# A nanobody against a GIY-YIG nuclease family protein

The surface this nanobody covered was a short strand, the loop after it and one face of a helix, where leucines sat among charged side chains, many of them glutamates. It belonged to a GIY-YIG nuclease family protein from Bacteroidota, possibly a single domain of that protein. Every structure and every effect on binding described here was computed, and none was measured.

Target sequence: MKTKKELKDQYKQMEFPMGVFQVKCTVNEKVLVDNSVDIESKWNRHRMELKFGNHKNKDLQSDWNNYGEDKFVVETLSVLKKSEEENVNYNKELKALQNLIIEERKIENTY

Starting nanobody: QVQLQESGGGLVQPGGSLRLSCAASGTLLSLLRVGWYRQAPGKERELVASIDLGGSINYAESVEGRFTISRDNVKNTLYLQMNSLKPEDTAMYYCRDFFRGSWGQGTQVTVSS

This is the structural model for those sequences.
């Protein structure tokens, strides 16, 4: 039986899934496909970079400035659950999954 | 829901060969990190061979050079070609999605003289 702290920590991790996601502009349907072990945290980082005008993707930054934050949504494309195995390189697996999802879904309208 | 179904087990003499199949449904096999596991009586399950999401293939040291994992994306099927079989390869063999899978019923391989 897990302690209350262990259950609470496990619950917090379940609220922030890992996987492949996209930031989509609803005006032109362009997407930035990305991955993270913590999707919510990575989206918050993108959003802050866009708000401060220092996002590395200049096309995304330009559309963000022109259309505004309310025209952008985050969509999860695939979730990756933690493995029972130790020493899994999740960043490597997430990058591979991202490339596979882009190919399988024929995602072409990208930033 | 992803489903993986093992088949192809059987009784074979030492030195023989056998090919196991794992038919996938509910998703494209290419989007899974899939592998073959085995469990001998009284032992824990062990990874035998796998293909990671990047396409890299890994083998347990005990089967390297004798077993070959492969997949057929048209048939959506994973294979394990087992050559030069030894009595210690006797086990129940399972096909499994590394990240999301539960264990199926498996397919029995028995190597006996």
């Amino acid at each position: 039986m897990k302690t209350k702290k262990e259950l609470k920590d496990q619950y917090k991790q379940m609220e922030f899934p890992m996987g492949v996601f996209q930031v989509k502009c609803t005006v032109n349907e362009k997407v930035l496909v990305d991955n993270s072990v913590d999707i919510e945290s990575k989206w918050n980082r993108h959003r802050m970079e866009l708000k401060f005008g220092n996002h590395k993707n200049k096309d995304l930054q330009s559309d963000w400035n022109n259309y505004g934050e309310d025209k952008f949504v985050v969509e999860t494309l695939s979730v990756l659950k933690k493995s029972e195995e130790e020493n899994v390189n999740y960043n490597k697996e997430l990058k591979a999954l991202q490339n596979l999802i882009i190919e399988e879904r024929k995602i072409e309208n990208t930033y | 829901q992803v489903q993986l179904q093992e088949s192809g087990g059987g009784l074979v003499q030492p030195g023989g060969s056998l090919r196991l199949s794992c038919a996938a449904s509910g998703t494209l096999l290419s989007l899974l990190r899939v592998g073959w596991y085995r469990q001998a009586p009284g032992k824990e399950r062990e990874l035998v061979a796998s293909i990671d999401l990047g396409g890299s293939i890994n083998y347990a040291e005990s089967v390297e050079g004798r077993f070959t994992i492969s997949r057929d994306n048209v048939k959506n099927t994973l294979y394990l070609q087992m050559n030069s079989l030894k009595p210690e390869d006797t086990a129940m063999y399972y096909c499994r999605d590394f990240f999301r899978g539960s264990w199926g019923q498996g397919t029995q391989v028995t190597v006996s003289s």

Residues were numbered sequentially along each chain, without an antibody numbering scheme. Each round made one or more substitutions in the nanobody and compared the result with the running best.

## CDR2 and CDR1 against the helix

Round 1 tried D52L in CDR2. The binder's Asp52 formed a salt bridge with the target's Lys92, but also lay close to the like charge of Glu93. The result was a predicted loss, and the variant could not be placed on the target with confidence. A bulky, oily side chain was probably a poor neighbour for these charged residues.

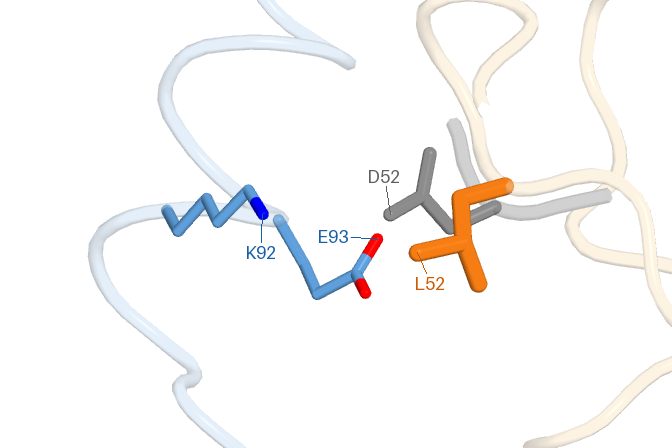
D52L laid onto the earlier pose near Lys92 and Glu93, with the old side chain gray, the new one orange and target residues blue. These views use one predicted model apiece and draw its polar contacts as dashes; the text counts only contacts that most of the models share.

Round 2 made L31I in CDR1, where the leucine rested against the target's Leu100 and Glu104. This was predicted to impair binding, and no reliable pose emerged. Isoleucine is as hydrophobic as leucine but branches closer to the backbone, so the difficulty was presumably one of shape.

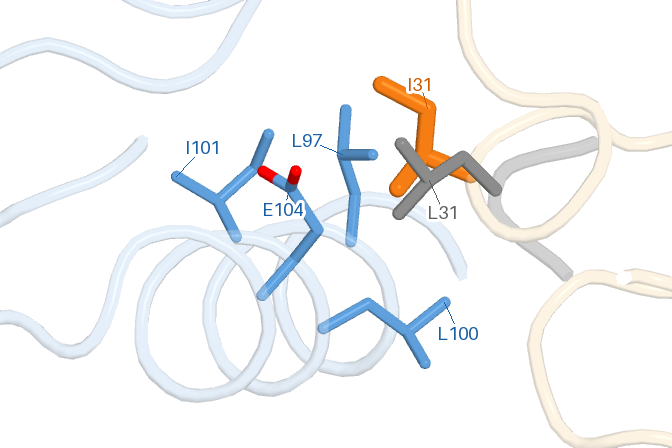
L31I beside the target's Leu97, Leu100, Ile101 and Glu104.

## CDR3 along the strand and loop

In round 3 the substitution was R100H. The binder's Arg100 hydrogen-bonded to the target's Ser78 and to the backbone of Val79. Predicted binding was essentially unchanged, and the starting design remained the running best. Histidine kept the bond to Val79 and gave up the one to Ser78, suggesting that a smaller hydrogen-bonding side chain could serve here.

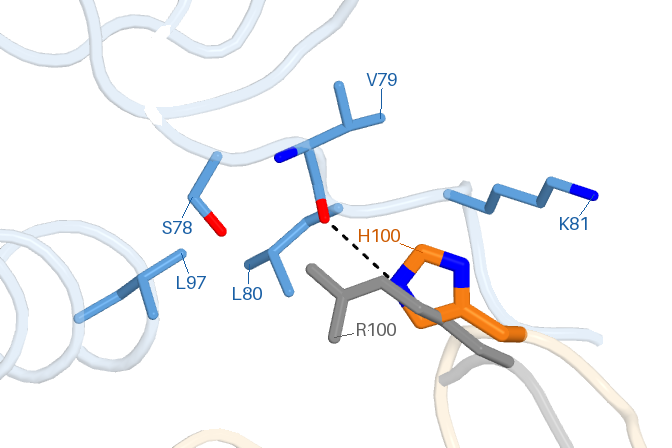
R100H with the target's Ser78, Val79, Leu80 and Lys81.

Round 4 turned to F99I. The ring of the binder's Phe99 nestled among the target's Leu80, Ser83, Val88, Tyr90 and Glu93, between loop and helix. A predicted loss followed, with the binding position left uncertain. A short, branched side chain probably could not fill the space of a flat ring.

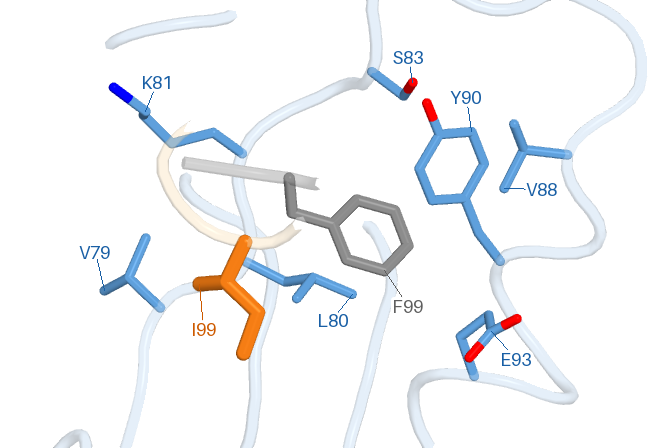
F99I laid onto the earlier pose, among the target's Leu80, Ser83, Val88, Tyr90 and Glu93.

Round 5 replaced the same ring, in the same pocket, through F99L. It too was predicted to impair binding and gave no dependable pose. Leucine branches at the same carbon as phenylalanine, so hydrophobicity and a similar stem were apparently not enough.

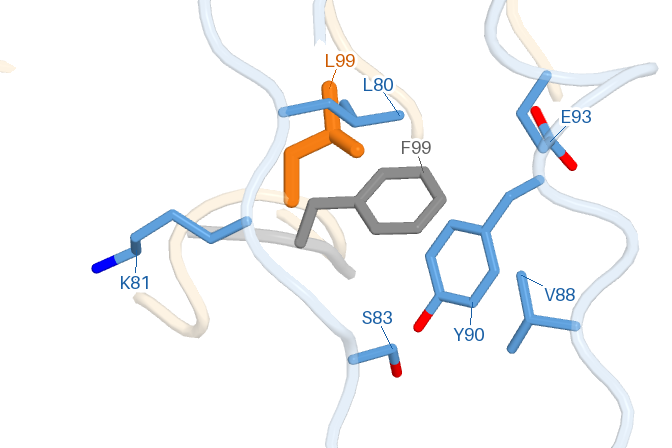
F99L laid onto the earlier pose, with the target's Leu80, Val88 and Tyr90.

Round 6 tested F99Y, adding a hydroxyl to the ring that lay against the target's Leu80 and Tyr90. The outcome was a predicted loss, again without a trustworthy pose. The pocket may have had neither room nor a hydrogen-bonding partner for the extra oxygen.

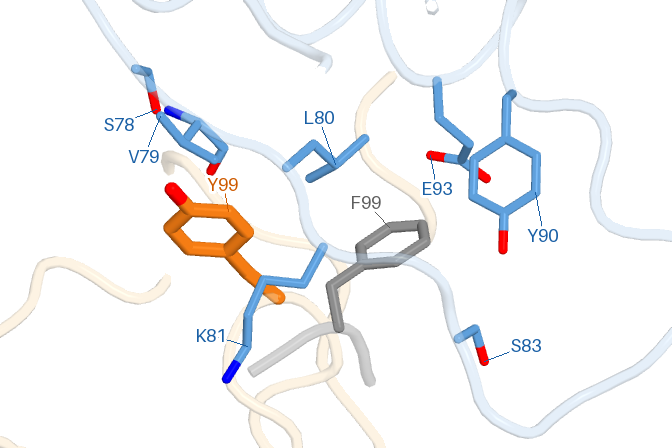
F99Y laid onto the earlier pose, near the target's Val79, Leu80, Lys81 and Tyr90.

## The face of the helix

Round 7 made L53I in CDR2. The binder's Leu53 leaned on the target's Glu93 and Leu100, and its backbone hydrogen-bonded to Glu93. The substitution was predicted to impair binding, and the complex was not modelled with confidence. Branching next to the backbone might have disturbed either the packing or that bond.

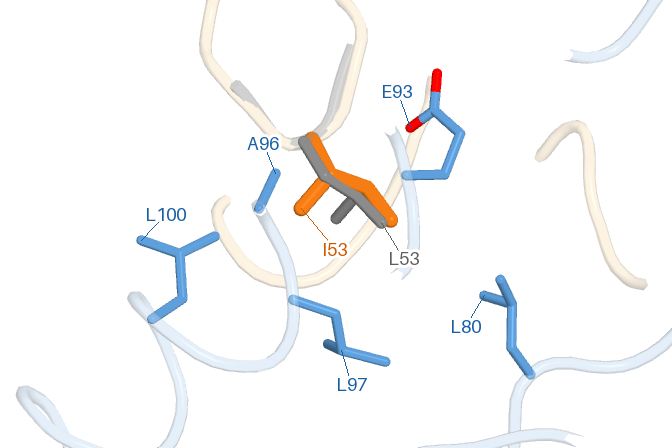
L53I facing the target's Glu93, Ala96, Leu97 and Leu100.

Round 8 tried L31K, replacing the binder leucine that touched the target's Leu100 and Glu104. It brought a predicted loss and no reliable pose. Lysine could in principle pair with the glutamate, but a compact nonpolar group against Leu100 seemed to matter more.

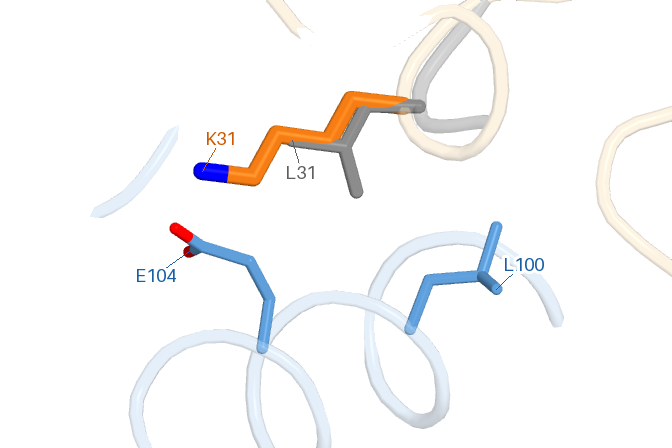
L31K laid onto the earlier pose, next to the target's Leu100 and Glu104.

In round 9, G54T added a side chain to a CDR2 glycine that had only grazed the target's Ala96. The predicted gain was large, and this design became the running best. Threonine packed against the target's Lys92, plausibly filling a gap.

Its neighbours adjusted too. The binder's Asp52 lost its salt bridge to Lys92 and settled against the target's Glu93, while Leu53 exchanged the target's Leu100 for Leu97. In CDR3, Phe99 slipped away from the target's Ser83. The benefit may therefore have come partly from reseating CDR2, and the salt bridge was evidently dispensable.

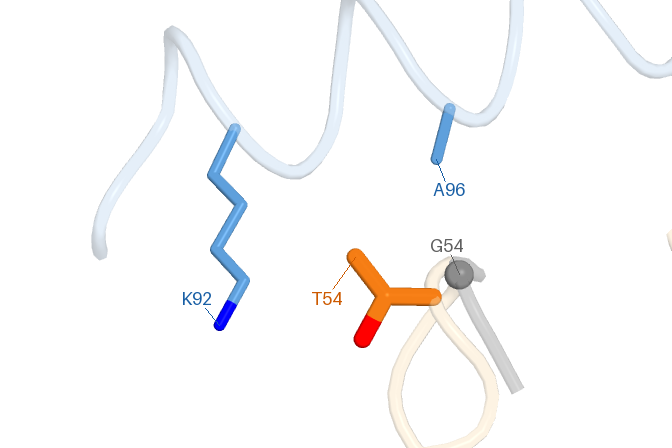
G54T with the target's Lys92 and Ala96.

## Around the target's Glu93

Round 10 applied F99R to the design carrying G54T, in which the binder's ring touched the target's Leu80, Val88, Tyr90 and Glu93. This gave a large predicted loss and no credible placement. Even with a glutamate nearby, a flexible, charged side chain was probably ill suited to a largely nonpolar pocket.

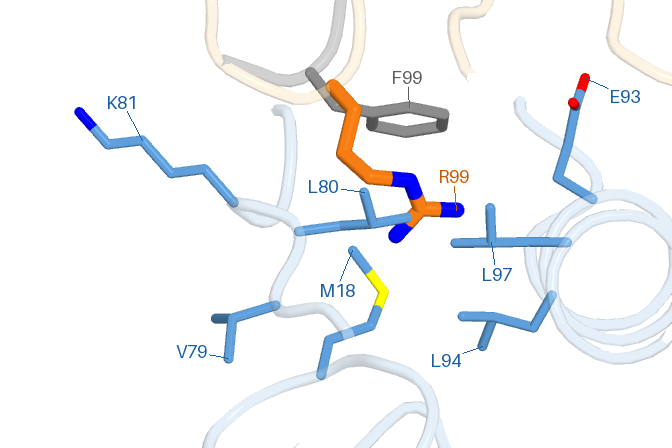
F99R laid onto the earlier pose, near the target's Leu80, Glu93, Leu94 and Leu97.

Round 11 made R33Y in CDR1, where the arginine formed a salt bridge with the target's Glu93. It was predicted to impair binding severely. Tyrosine still touched Glu93 but could not complement its charge, and the nanobody shifted. The binder's Phe98 left the target's Ser83 and Val88, and its Arg100 lost the hydrogen bond to Ser78. The salt bridge had likely helped hold the whole interface in register.

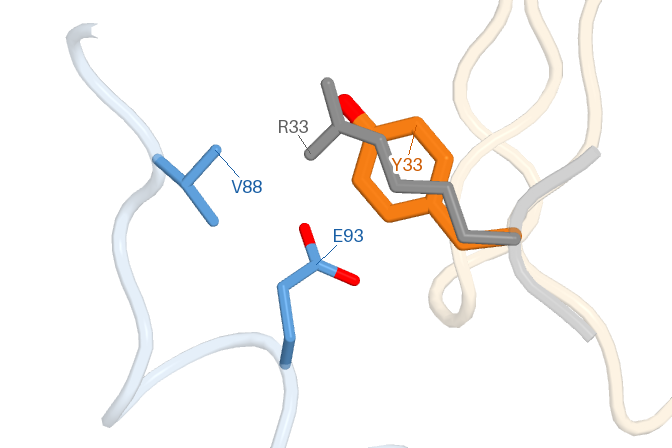
R33Y beside the target's Val88 and Glu93.

Round 12 combined L31Q/T54S. The binder's Leu31 had been lying against the target's Leu100, and its Thr54 against Lys92. Together the substitutions produced a large predicted loss, with no dependable pose. Both reduced nonpolar surface, one through a polar amide and the other by removing a methyl group, but their separate effects were unknown.

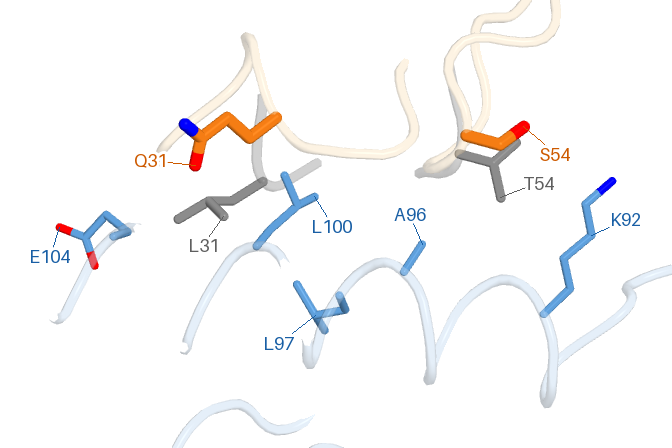
L31Q/T54S laid onto the earlier pose, with the target's Lys92, Ala96, Leu100 and Glu104.

Round 13 enlarged both binder leucines on the helix with L31F/L53F. Leu31 had contacted the target's Leu100, and Leu53 its Glu93 and Leu97. The pair was predicted to impair binding.

Yet the rings reached more of the target. The binder's Phe31 added Ile101 and Glu104, and its Phe53 added Ala96 and Leu100 while keeping the backbone bond to Glu93. The binder's Arg33 came to pack against Glu93, and its Phe99 lost that contact. Extra bulk may have unsettled the Phe99 pocket, though the contacts did not clearly explain the loss.

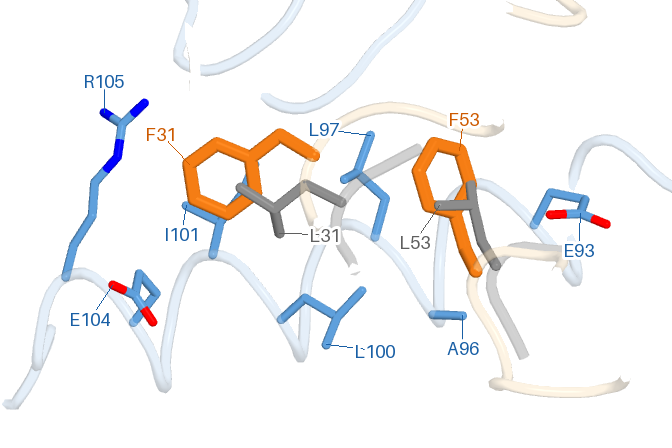
L31F/L53F across the target's Glu93, Ala96, Leu97, Leu100, Ile101 and Glu104.

## The rim and centre of the site

Round 14 tried R100Y. In the running best, the binder's Arg100 hydrogen-bonded to the target's Ser78. The predicted loss was large, and the pose became uncertain. Since histidine had been tolerated in the starting design, losing the arginine was probably not the whole cause. The longer ring may have fitted poorly against the strand.

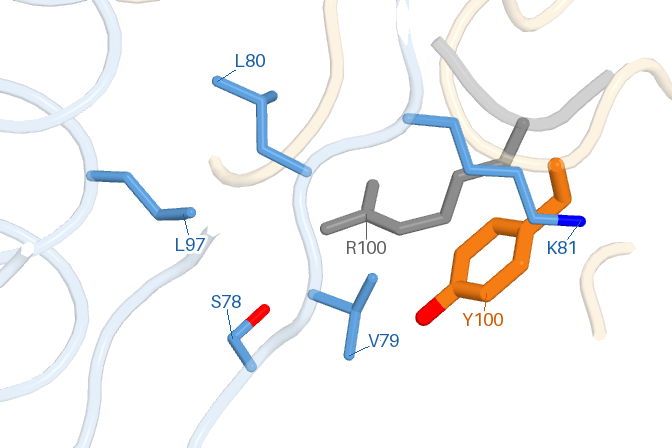
R100Y near the target's Ser78, Val79, Leu80 and Lys81.

Round 15 made L28R at a CDR1 leucine that rested on the target's Glu104. This was predicted to improve binding, and it joined G54T in the running best.

The arginine itself hardly reached Glu104, and the new contacts lay elsewhere. The binder's Arg33 gained a salt bridge to the target's Glu85, and its Arg96 recovered one to Glu84 that the starting design had made. The binder's Phe99 returned to the target's Ser83, while its Phe98 left Ser83 and Val88. Added positive charge may have suited this acidic surface, but no direct contact explained the gain.

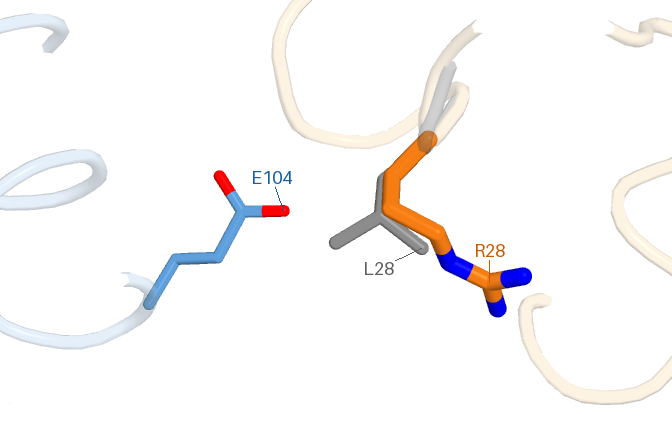
L28R with the target's Glu104.

Round 16 paired L53V/T54I in CDR2. The binder's Leu53 had packed against the target's Glu93 and Leu97, and its Thr54 against Lys92. A large predicted loss resulted, with no reliable pose. Valine shortened one side chain and repeated the early branching of L53I, while isoleucine enlarged the other and removed its hydroxyl. Either could have been responsible.

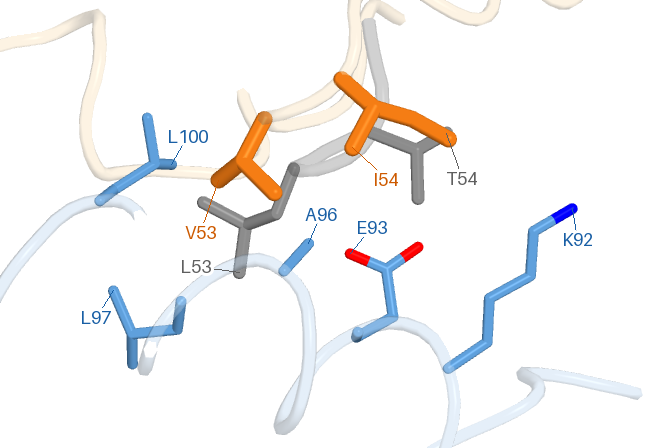
L53V/T54I laid onto the earlier pose, facing the target's Lys92, Glu93, Ala96 and Leu97.

Round 17 tested R33K. By then the binder's Arg33 formed salt bridges with both Glu85 and Glu93 of the target. The substitution was predicted to impair binding sharply, and the nanobody could not be confidently positioned. Lysine kept the charge but is shorter and lacks the broad guanidinium group, which probably let arginine engage both glutamates.

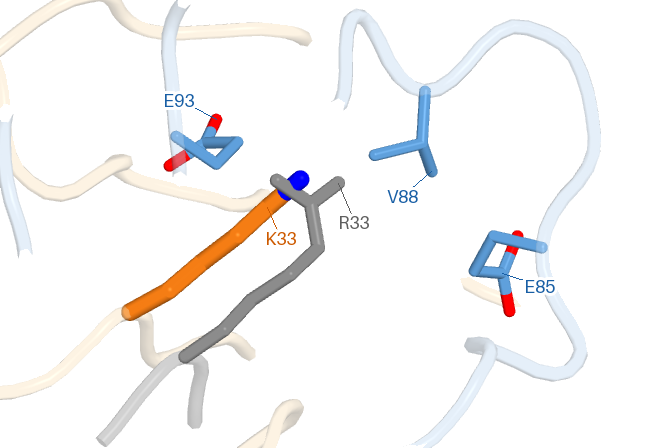
R33K with the target's Glu85, Val88 and Glu93.

Round 18 combined S30R/D52S. The binder's Ser30 only brushed the target's Leu100, while its Asp52 pressed against the like-charged Glu93. The pair gave a predicted gain and was carried into the running best.

The binder's new Arg30 formed salt bridges with the target's Glu103 and Glu104, and its Ser52 made little contact with Glu93. One substitution plausibly added attraction while the other relieved repulsion, without the oily bulk of D52L. Neither was tested alone, so the credit belonged to the pair.

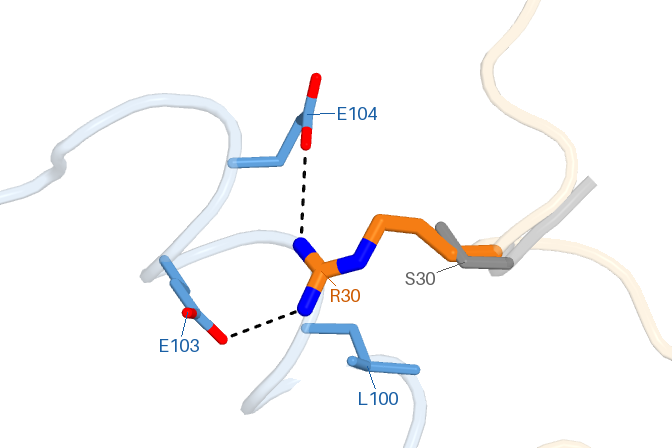
S30R beside the target's Leu100, Glu103 and Glu104.

Round 19 made R28N/F99Y. The binder's Arg28 lay just within reach of the target's Glu104. Its Phe99 sat among the target's Leu80, Ser83, Val88, Tyr90 and Glu93, with a hydrogen bond between its backbone and that of Lys81. The outcome was a large predicted loss, without a trustworthy pose. F99Y had already been unfavourable alone and was a likely contributor, though removing the charge at position 28 may also have mattered.

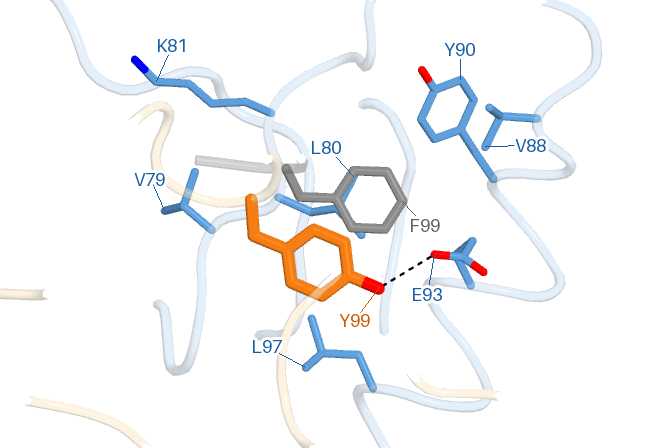
F99Y among the target's Leu80, Lys81, Val88, Tyr90 and Glu93.

## The whole interface

The best design overall came from round 18 and carried L28R/S30R/D52S/G54T. It showed a large predicted gain over the start, and its interface was modelled with confidence.

Final nanobody: QVQLQESGGGLVQPGGSLRLSCAASGTRLRLLRVGWYRQAPGKERELVASISLTGSINYAESVEGRFTISRDNVKNTLYLQMNSLKPEDTAMYYCRDFFRGSWGQGTQVTVSS

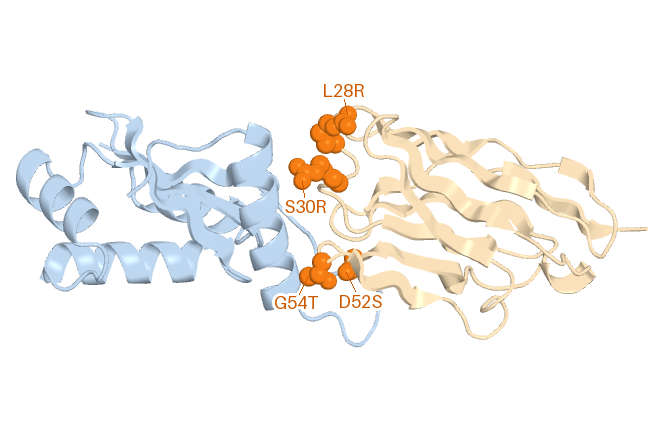
The whole final complex, with the target pale blue, the binder pale orange and side chains that differ from the start as orange spheres.

The predictions favoured a nonpolar core of closely matched shapes. The binder's Phe99 filled the pocket around the target's Leu80, Val88 and Tyr90, and smaller, hydroxylated or charged replacements all brought predicted losses. Leucine was preferred at binder positions 31 and 53, over the target's Leu97 and Leu100, with the backbone of 53 bonded to Glu93. Threonine at binder position 54, against the target's Lys92, gave the largest predicted gain.

Around that core, the predictions favoured arginines facing the target's glutamates. The binder's Arg33 paired with Glu85 and Glu93, its Arg30 with Glu103 and Glu104, and its Arg96 with Glu84. Arginine was also preferred to leucine at binder position 28, and serine at 52 was favoured in company with Arg30. Binder position 100 accepted arginine or histidine against the strand. The binder's Tyr37 and Phe98 also contacted the target's Glu84, though they, like Arg96, were never varied.

What the predictions argued against was isoleucine at binder position 31 or 53, phenylalanine at both together, lysine at 31, leucine at 52 and tyrosine at 100. Above all, they favoured leaving Phe99 and Arg33 in place, since even their closest chemical relatives were predicted to impair binding.